# A minibinder against a bacterial cobalamin-pathway enzyme

The starting design is a 74-residue minibinder that lays a four-stranded sheet, its loops and part of a helix against cobalt-precorrin 5A hydrolase/precorrin-3B C17-methyltransferase from Rhizobiaceae.

The target sequence, possibly a single domain: MRAKAPSPDTGRRLLVLGLGCERGTPPAELLDLALSVIPDPEDIAFVATLDARAEEPAMHAVARHFCVPLVTFPAARLEAETPRLANPSDRVFAITGCHGVAEAAALAQAGSGGRLIVEKTKSAHATAAIAETFQPLAAFSCGIDSAPSFSDSSREPA

The starting binder: QDPDFRYIERIYRDRDGNLYSIQFRGRKDRPDRFYVFEIDRDGNETFVDVSFRRVPESEIPAIIERIKRAFGLQ

Structure prediction before any mutation:
């Protein structure tokens, strides 16, 4: 299967960072894992995870770092993604009710046209994955995009 | 309070009574982001669109107003 390259005709490329973690996972561990798997941090549009981890400080710390929403899904919704998982796990299913959290949450938020570009990667207490999708260019994006946000190139960070 | 993180949300309705959340999210070292979500009767947000661009903080209310009008809201 050949991956499609992003282009103006197919819309803006968006990345979904899917995360799983044990309760009490250190925020620094989860952030280090996320940074290790992200190819382009500016394309991250969401952090996605399981409903049962919606209150974890580590999840909020990562979402805050990237300035993106934390979105969460019930286990049954994540289980519906199982046909698209690269790394389904019966052990994870026994614990959570879905065969994967990181990959499934990334795919669930990316939608049916999304695809994994980084498969499940583990740290001591957490997992990360990345799905890619494309957002059609919207009318408000056209109106907003006509005004440059920088006038001082000497200050531009990378 | 994170002095580097800024969040502004405005909630509006369209002509049919559907609710939308327009969210600005910004940080000094990241591009500014303007999200649009539709809000259902249970309070769940469904992603509609996002725009990545850097703007002066004084322009944020005007940009939110442009998004509101582009979606026919209020």
């Amino acid at each position: 299967m050949r991956a499609k390259a992003p282009s103006p005709d197919t819309g803006r490329r968006l990345l979904v960072l899917g995360l799983g973690c044990e309760r009490g996972t250190p925020p620094a561990e989860l952030l280090d894992l996320a940074l290790s798997v992200i190819p382009d941090p500016e394309d991250i549009a969401f952090v996605a995870t399981l409903d049962a981890r919606a209150e974890e400080p580590a999840m909020h710390a990562v979402a805050r770092h990237f300035c993106v929403p934390l979105v969460t899904f019930p286990a049954a919704r994540l289980e519906a993604e199982t046909p698209r998982l690269a790394n389904p796990s019966d052990r994870v299913f026994a614990i959570t009710g879905c065969h994967g959290v990181a990959e499934a949450a990334a795919l669930a938020q990316a939608g049916s046209g999304g695809r994994l570009i980084v498969e499940k990667t583990k740290s001591a207490h957490a997992t990360a994955a990345i799905a890619e999708t494309f957002q059609p260019l919207a009318a408000f994006s056209c109106g907003i995009d006509s005004a440059p946000s920088f006038s001082d190139s000497s200050r531009e960070p990378a | 309070q994170d002095p580097d993180f800024r969040y502004i949300e405005r909630i509006y309705r369209d002509r049919d009574g559907n609710l939308y959340s327009i969210q600005f999210r910004g940080r000094k070292d990241r591009p500014d982001r303007f999200y649009v979500f539709e809000i259902d009767r249970d309070g769940n947000e469904t992603f509609v669109d996002v725009s990545f661009r850097r703007v002066p903080e004084s322009e944020i209310p005007a940009i939110i107003e442009r998004i509101k009008r582009a979606f026919g809201l209020q």

The binder's first two strands rest on the target loop around Cys67, while its third and fourth cover the target's Leu14, Phe46 and Pro69. The binder helix leans on target Phe140 and Ile144. All structures and binding effects here are computed estimates, untested by experiment. Each mutant is made from and compared with the baseline, the best design so far.

## The sheet and its adjoining loops

The first mutant is F37V/V48L/V50A. Binder Phe37 lies against target Phe46 and Pro69, the backbone of Val48 hydrogen-bonds to target Gln135, and Val50 touches target Leu14. Computed binding goes down sharply, and no reliable pose emerges. Smaller side chains at 37 and 50 may leave the hydrophobic patch poorly covered, although no one mutation can be blamed.

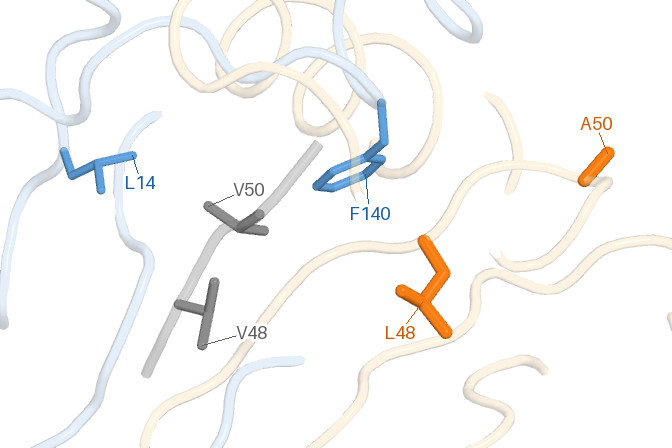
V50A and V48L near target Leu14 and Phe140, with old side chains gray, new ones orange and target residues blue. In every panel, a dashed line is a polar contact in that particular model; the description keeps to bonds found in a majority of the models.

In R25F/R27I/F47A, both binder arginines start in contact with target Cys67, and Arg25 also reaches target Val68 and Pro69. Binder Phe47 meets the target's Leu14, Phe46 and Gln135. The combination is predicted to destabilize the complex, and its placement is uncertain. Losing the Phe47 ring is one plausible cause.

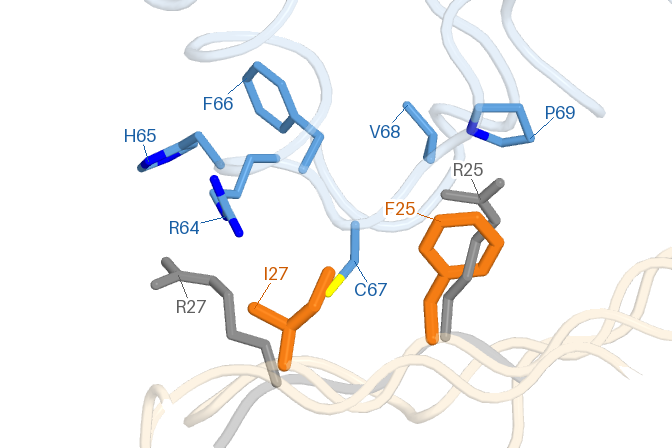
R25F and R27I beside the target stretch from Arg64 to Pro69.

D2W/Y35M/I67F spans loop, sheet and helix. Binder Asp2 grazes target Arg64, and Ile67 sits against target Phe140 and Ile144. Binder Tyr35 hydrogen-bonds to the target's Ala45 backbone while resting on its Phe46 and Pro69. Computed binding falls steeply, with no dependable pose. Methionine cannot reproduce the tyrosine's hydrogen bond, though added bulk at the other sites could also matter.

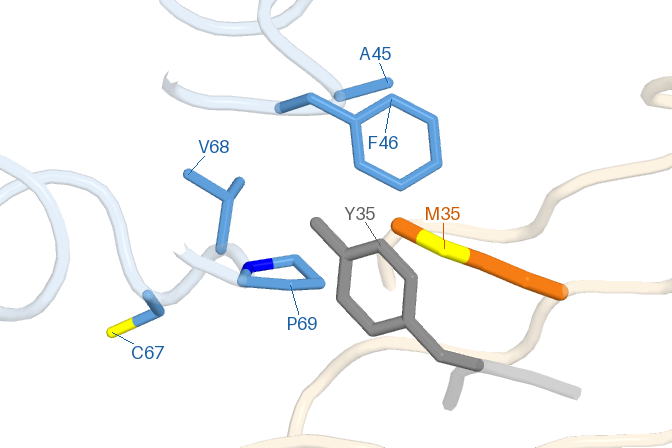
Y35M with target Ala45, Phe46 and Pro69.

R30E/R33P/R54S replaces three binder arginines. Arg30 hydrogen-bonds to target His65, Arg33 bonds to the target backbone at Ile44 and Phe66 and touches target Val68, and Arg54 brushes target Ser149. Strong destabilization is predicted, and the binding mode is unresolved. Proline may distort the third strand, and the lost positive charge may be costly near target Glu42.

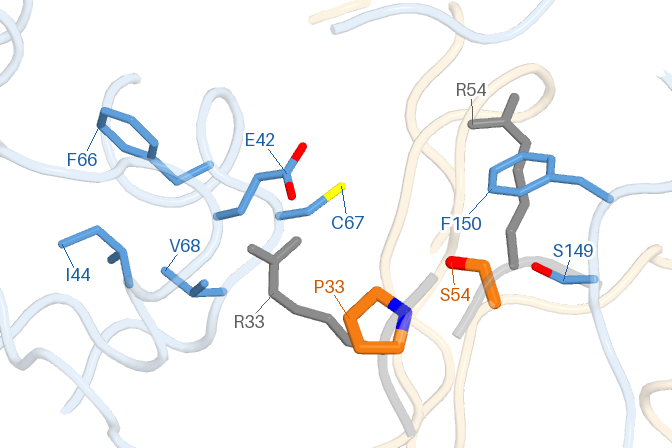
R33P and R54S with target Glu42, Ile44, Phe66 and Ser149.

P31N changes only a binder loop proline that leans on target Glu42. Computed binding drops far below the baseline, without a trustworthy pose. That modest contact hardly explains the loss; perhaps the rigid proline holds the loop in shape.

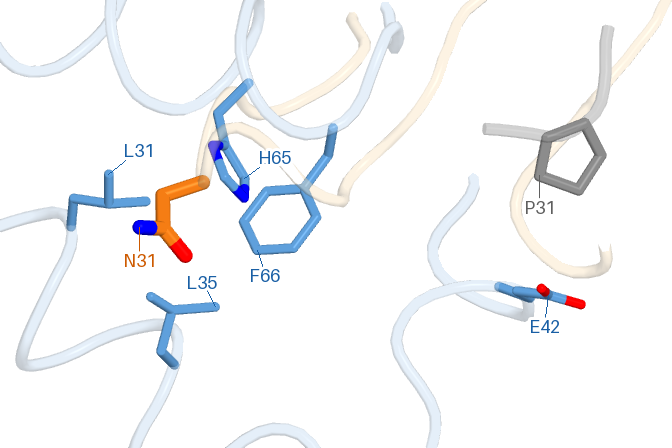
P31N near target Glu42, His65 and Phe66.

## The third and fourth strands and their neighbors

F47W enlarges the binder ring that meets target Leu14, Phe46 and Gln135. Computed binding is essentially unchanged, so the starting design remains the baseline. Tryptophan keeps the same partners in a shifted pose, while binder Phe37 loses touch with target Pro69. The site seems to accept a larger aromatic group without rewarding it.

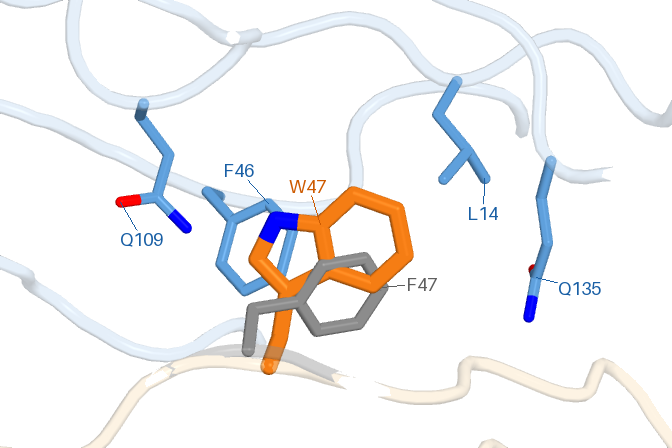
F47W against target Leu14, Phe46 and Gln135.

G26Y/S51T/A70V adds bulk at binder Gly26, which skims target Cys67, and at Ser51 and Ala70, which both contact target Phe140. The mutant is predicted to destabilize the complex severely. No clear pose is found, so crowding at one of these small residues is only a conjecture.

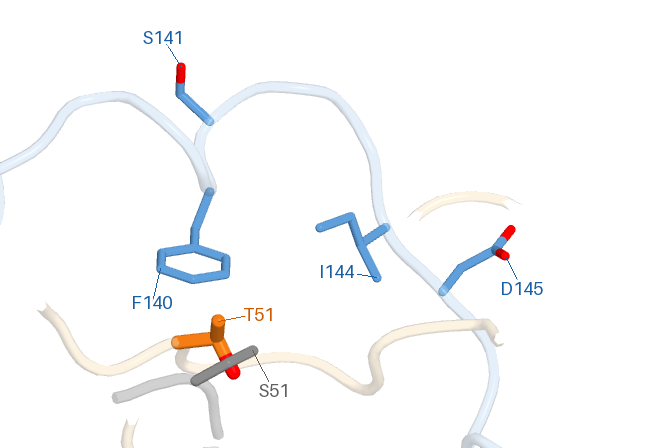
S51T near target Phe140, Ser141, Ile144 and Asp145.

Y35V alters just the binder tyrosine that bonds to the target's Ala45 backbone and covers its Phe46 and Pro69. Computed binding goes down a long way, and the binder cannot be placed reliably. Valine suits a strand, but it has no hydroxyl and is probably too short to fill this site.

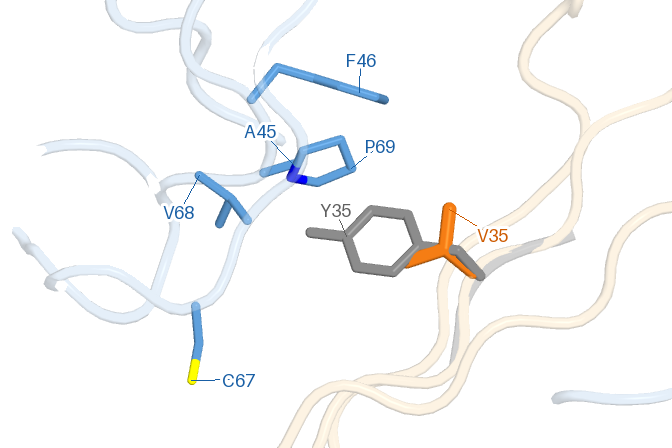
Y35V facing target Ala45, Phe46 and Pro69.

Y35L offers the same target residues a longer aliphatic side chain. It is predicted to destabilize the complex, though less drastically than valine, and the pose again stays uncertain. Leucine may recover some nonpolar contact, but it supplies neither the flat ring nor the hydrogen bond.

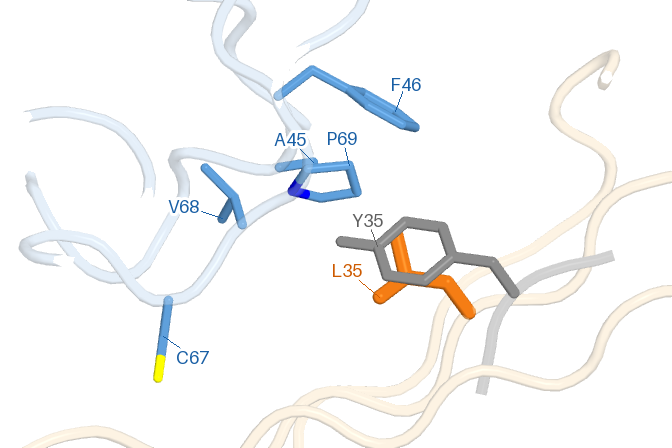
Y35L beside target Ala45, Phe46 and Pro69.

R30E/V48D/F71L changes binder Arg30, bonded to target His65; Val48, whose backbone bonds to target Gln135; and Phe71, which rests on target Phe140. A large fall in computed binding follows, with no settled pose. Aspartate is a poor strand former and may loosen the sheet, while the charge reversal and the lost ring could add to the cost.

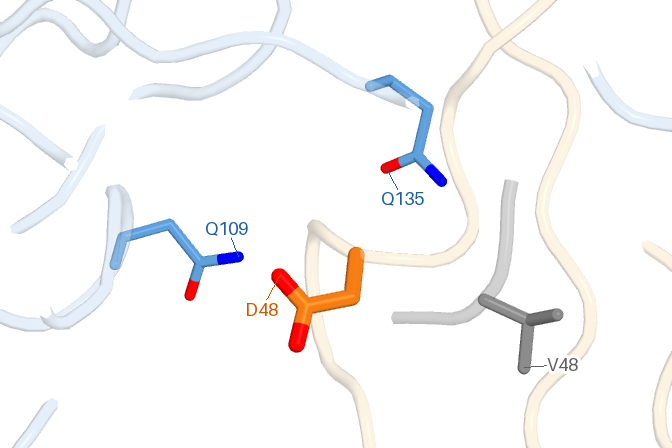
V48D near target Gln109 and Gln135.

Y35K puts lysine in place of the binder ring lying over target Ala45, Phe46 and Pro69. The complex is predicted to be greatly destabilized, and its geometry is unresolved. Lysine can donate hydrogen bonds, but a flexible, charged chain is probably a poor match for this largely nonpolar surface.

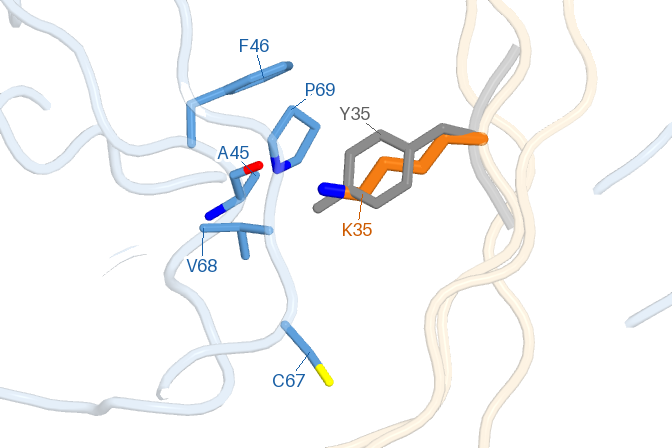
Y35K among target Ala45, Phe46 and Pro69.

R33E/V36A/F37N lies entirely in the binder's third strand. Arg33 bonds to the target backbone at Ile44 and Phe66, Val36 lightly contacts target Phe140, and Phe37 covers target Phe46 and Pro69. Computed binding plunges, leaving no credible pose. Glutamate cannot donate to backbone carbonyls and asparagine offers little hydrophobic surface, so either may contribute.

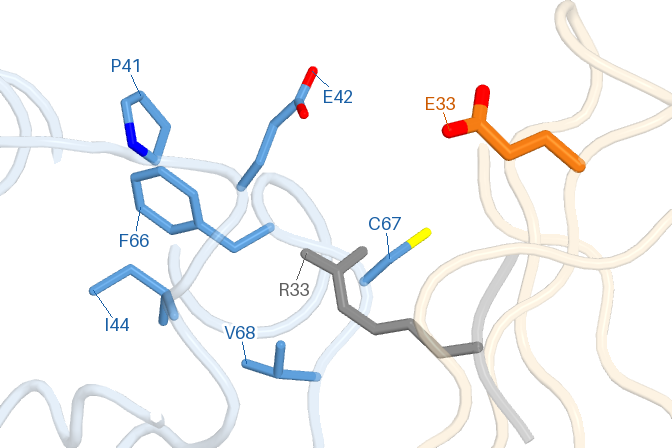
R33E near target Glu42, Ile44 and Phe66.

## The end of the fourth strand and the loops

R53E reverses the charge of a binder loop residue that lies along target Ile144 and bonds to its backbone. Computed binding holds about level, and the mutation is not kept. Glu53 finds no lasting partner. As the pose shifts, binder Arg30 trades target His65 for the target's Phe66 backbone, and binder Arg33 lets go of that backbone and of target Val68. The Arg53 contact thus appears dispensable.

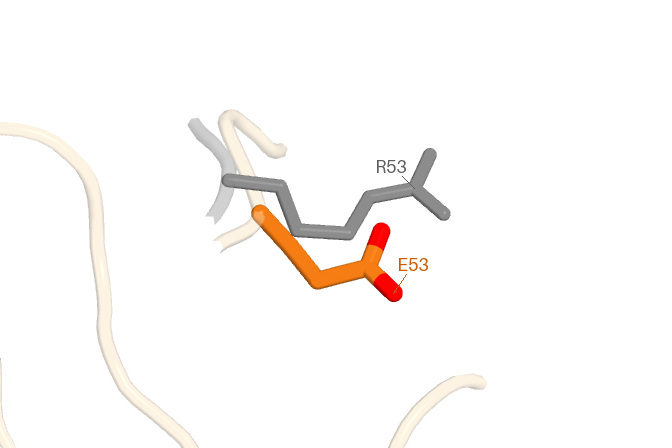
R53E, with no target residue close enough to be drawn.

S51A removes the hydroxyl from a binder serine touching target Phe140. The predicted stability of the complex is about the same, and the baseline stands. Alanine still touches that ring after the pose adjusts, suggesting that the hydroxyl adds little.

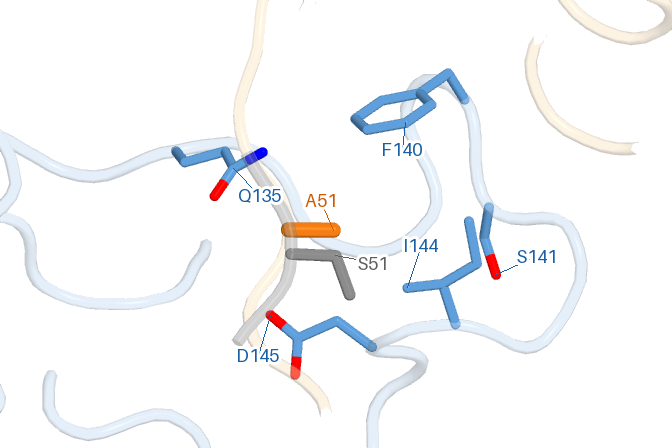
S51A beside target Phe140, Ser141 and Ile144.

R30K/Y35S/R53G replaces the binder side chains that hydrogen-bond to target His65 and to the target backbone at Ala45 and Ile144, respectively. Computed binding goes down heavily, and no pose is well defined. Given the single mutants at position 35, losing the tyrosine could be enough to account for this.

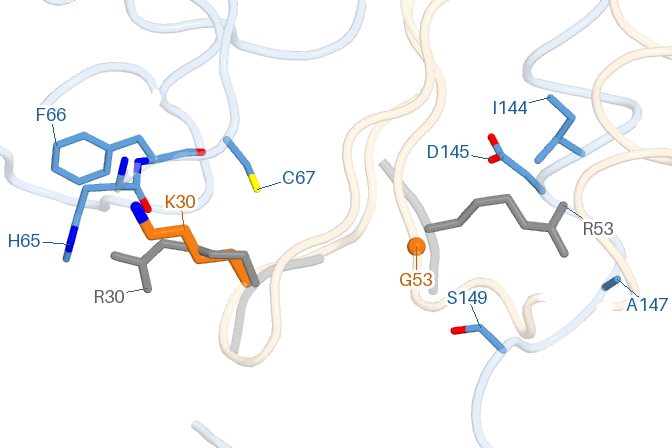
R30K and R53G with target His65, Phe66, Ile144 and Asp145.

D49L exchanges a fourth-strand aspartate, lying against target Ala138 and Phe140, for a nonpolar residue of similar shape. The mutation is predicted to stabilize the complex and joins the baseline. Leu49 itself only grazes target Gln135 and Ala139, but the binder moves. Its Arg30 and Arg54 form salt bridges with target Glu42, and its Ala70 meets target Ile144. Meanwhile, binder Arg30 loses its bond to target His65, Pro31 leaves target Glu42, and Arg33 releases the target's Phe66 backbone. The benefit may come from this repositioning, or from removing a charge beside nonpolar residues.

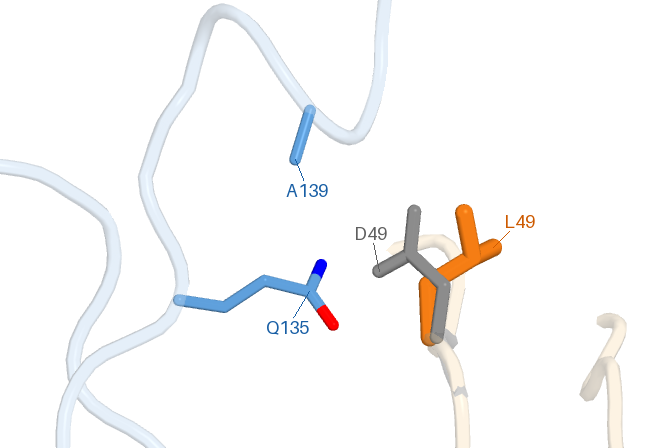
D49L near target Gln135 and Ala139.

## The sheet over target Cys67 and Phe46

F5Y adds a hydroxyl to a first-strand ring that contacts target Arg64 and Cys67 in the D49L baseline. Computed binding goes up, and the mutation is carried forward. In the shifted pose, Tyr5 rests on target Cys67 alone, and binder Ala70 loses a contact with target Gly143. No new hydrogen bond to the target appears, so the contacts leave the gain unexplained.

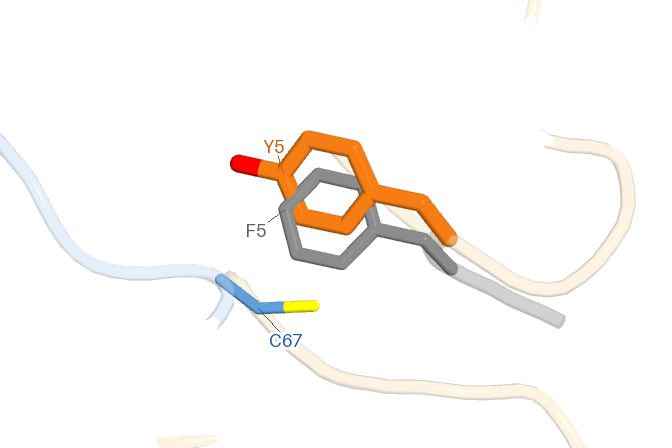
F5Y against target Cys67.

V50A, now on its own, trims a binder valine that sits on target Phe46 in the D49L/F5Y baseline. It is predicted to destabilize the complex, so valine stays. The pose moves, and alanine only just reaches target Leu14 and Phe46. Valine's methyl groups probably fill useful space over this patch.

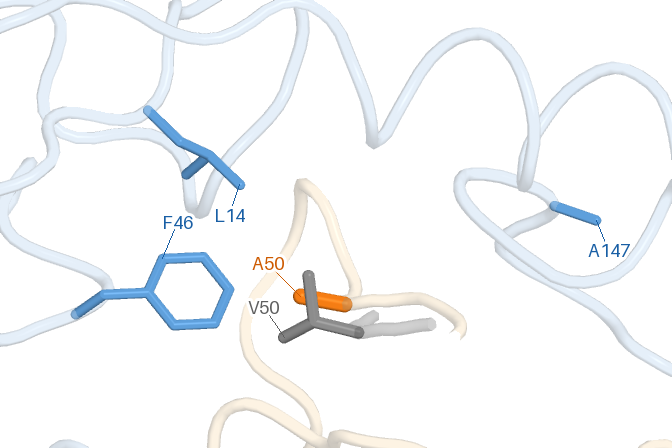
V50A near target Leu14, Phe46 and Ala147.

D14Q/R25Y/D32F replaces two binder aspartates that have no persistent target contact, along with Arg25, which stretches over target Cys67, Val68 and Pro69. Computed binding goes up, making this mutant the baseline. Tyr25 covers the same loop, while Gln14 and Phe32 still lack steady partners. With a shift in pose, binder Phe37 reaches target Val71 and Arg54 settles against target Glu42. A ring may suit the uncharged loop better than arginine does, but indirect effects of the other mutations cannot be excluded.

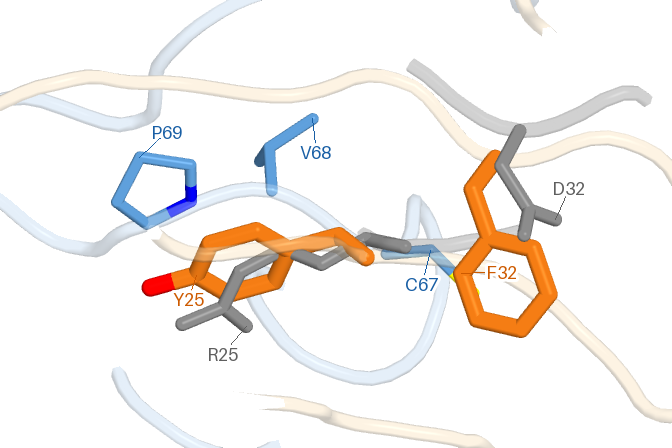
R25Y and D32F, shown with target Cys67, Val68 and Pro69.

## The interface as a whole

The best design carries F5Y/D14Q/R25Y/D32F/D49L. Its computed binding is far above that of the start, and its interface is modeled with confidence.

Its sequence: QDPDYRYIERIYRQRDGNLYSIQFYGRKDRPFRFYVFEIDRDGNETFVLVSFRRVPESEIPAIIERIKRAFGLQ

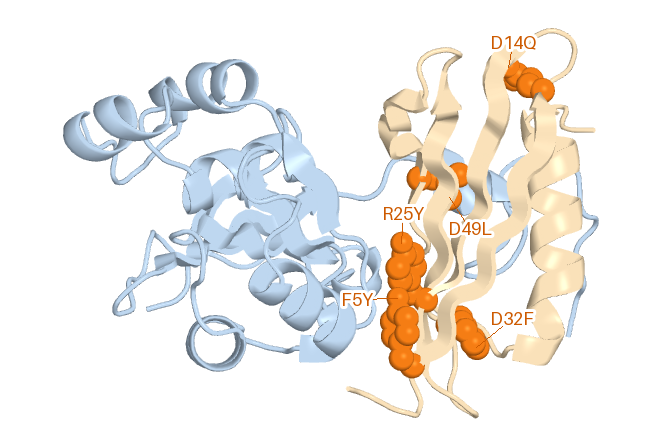
The final complex, with the target pale blue, the binder pale orange and side chains that differ from the start as orange spheres.

The predictions favor a sheet that covers the target's Leu14, Phe46 and Pro69 with aromatic and branched nonpolar side chains. The clearest preference is for binder Tyr35, which combines ring packing with a hydrogen bond to the target's Ala45 backbone; valine, leucine and lysine all fall short. Binder position 50 prefers valine to alanine, and position 47 accepts phenylalanine or tryptophan. Binder Phe37 and Phe52 extend this surface, although neither is tested alone.

Around that core, the favored design places Tyr5 and Tyr25 on the target's Cys67 loop and has leucine rather than aspartate at 49. It keeps Pro31, probably for loop shape, and directs Arg33 and Arg54 toward target Glu42. The binder's Ser51 hydroxyl and Arg53 charge appear optional. The predictions argue against shrinking the sheet's central hydrophobic side chains, putting a charge at position 35, or exchanging the loop proline for asparagine.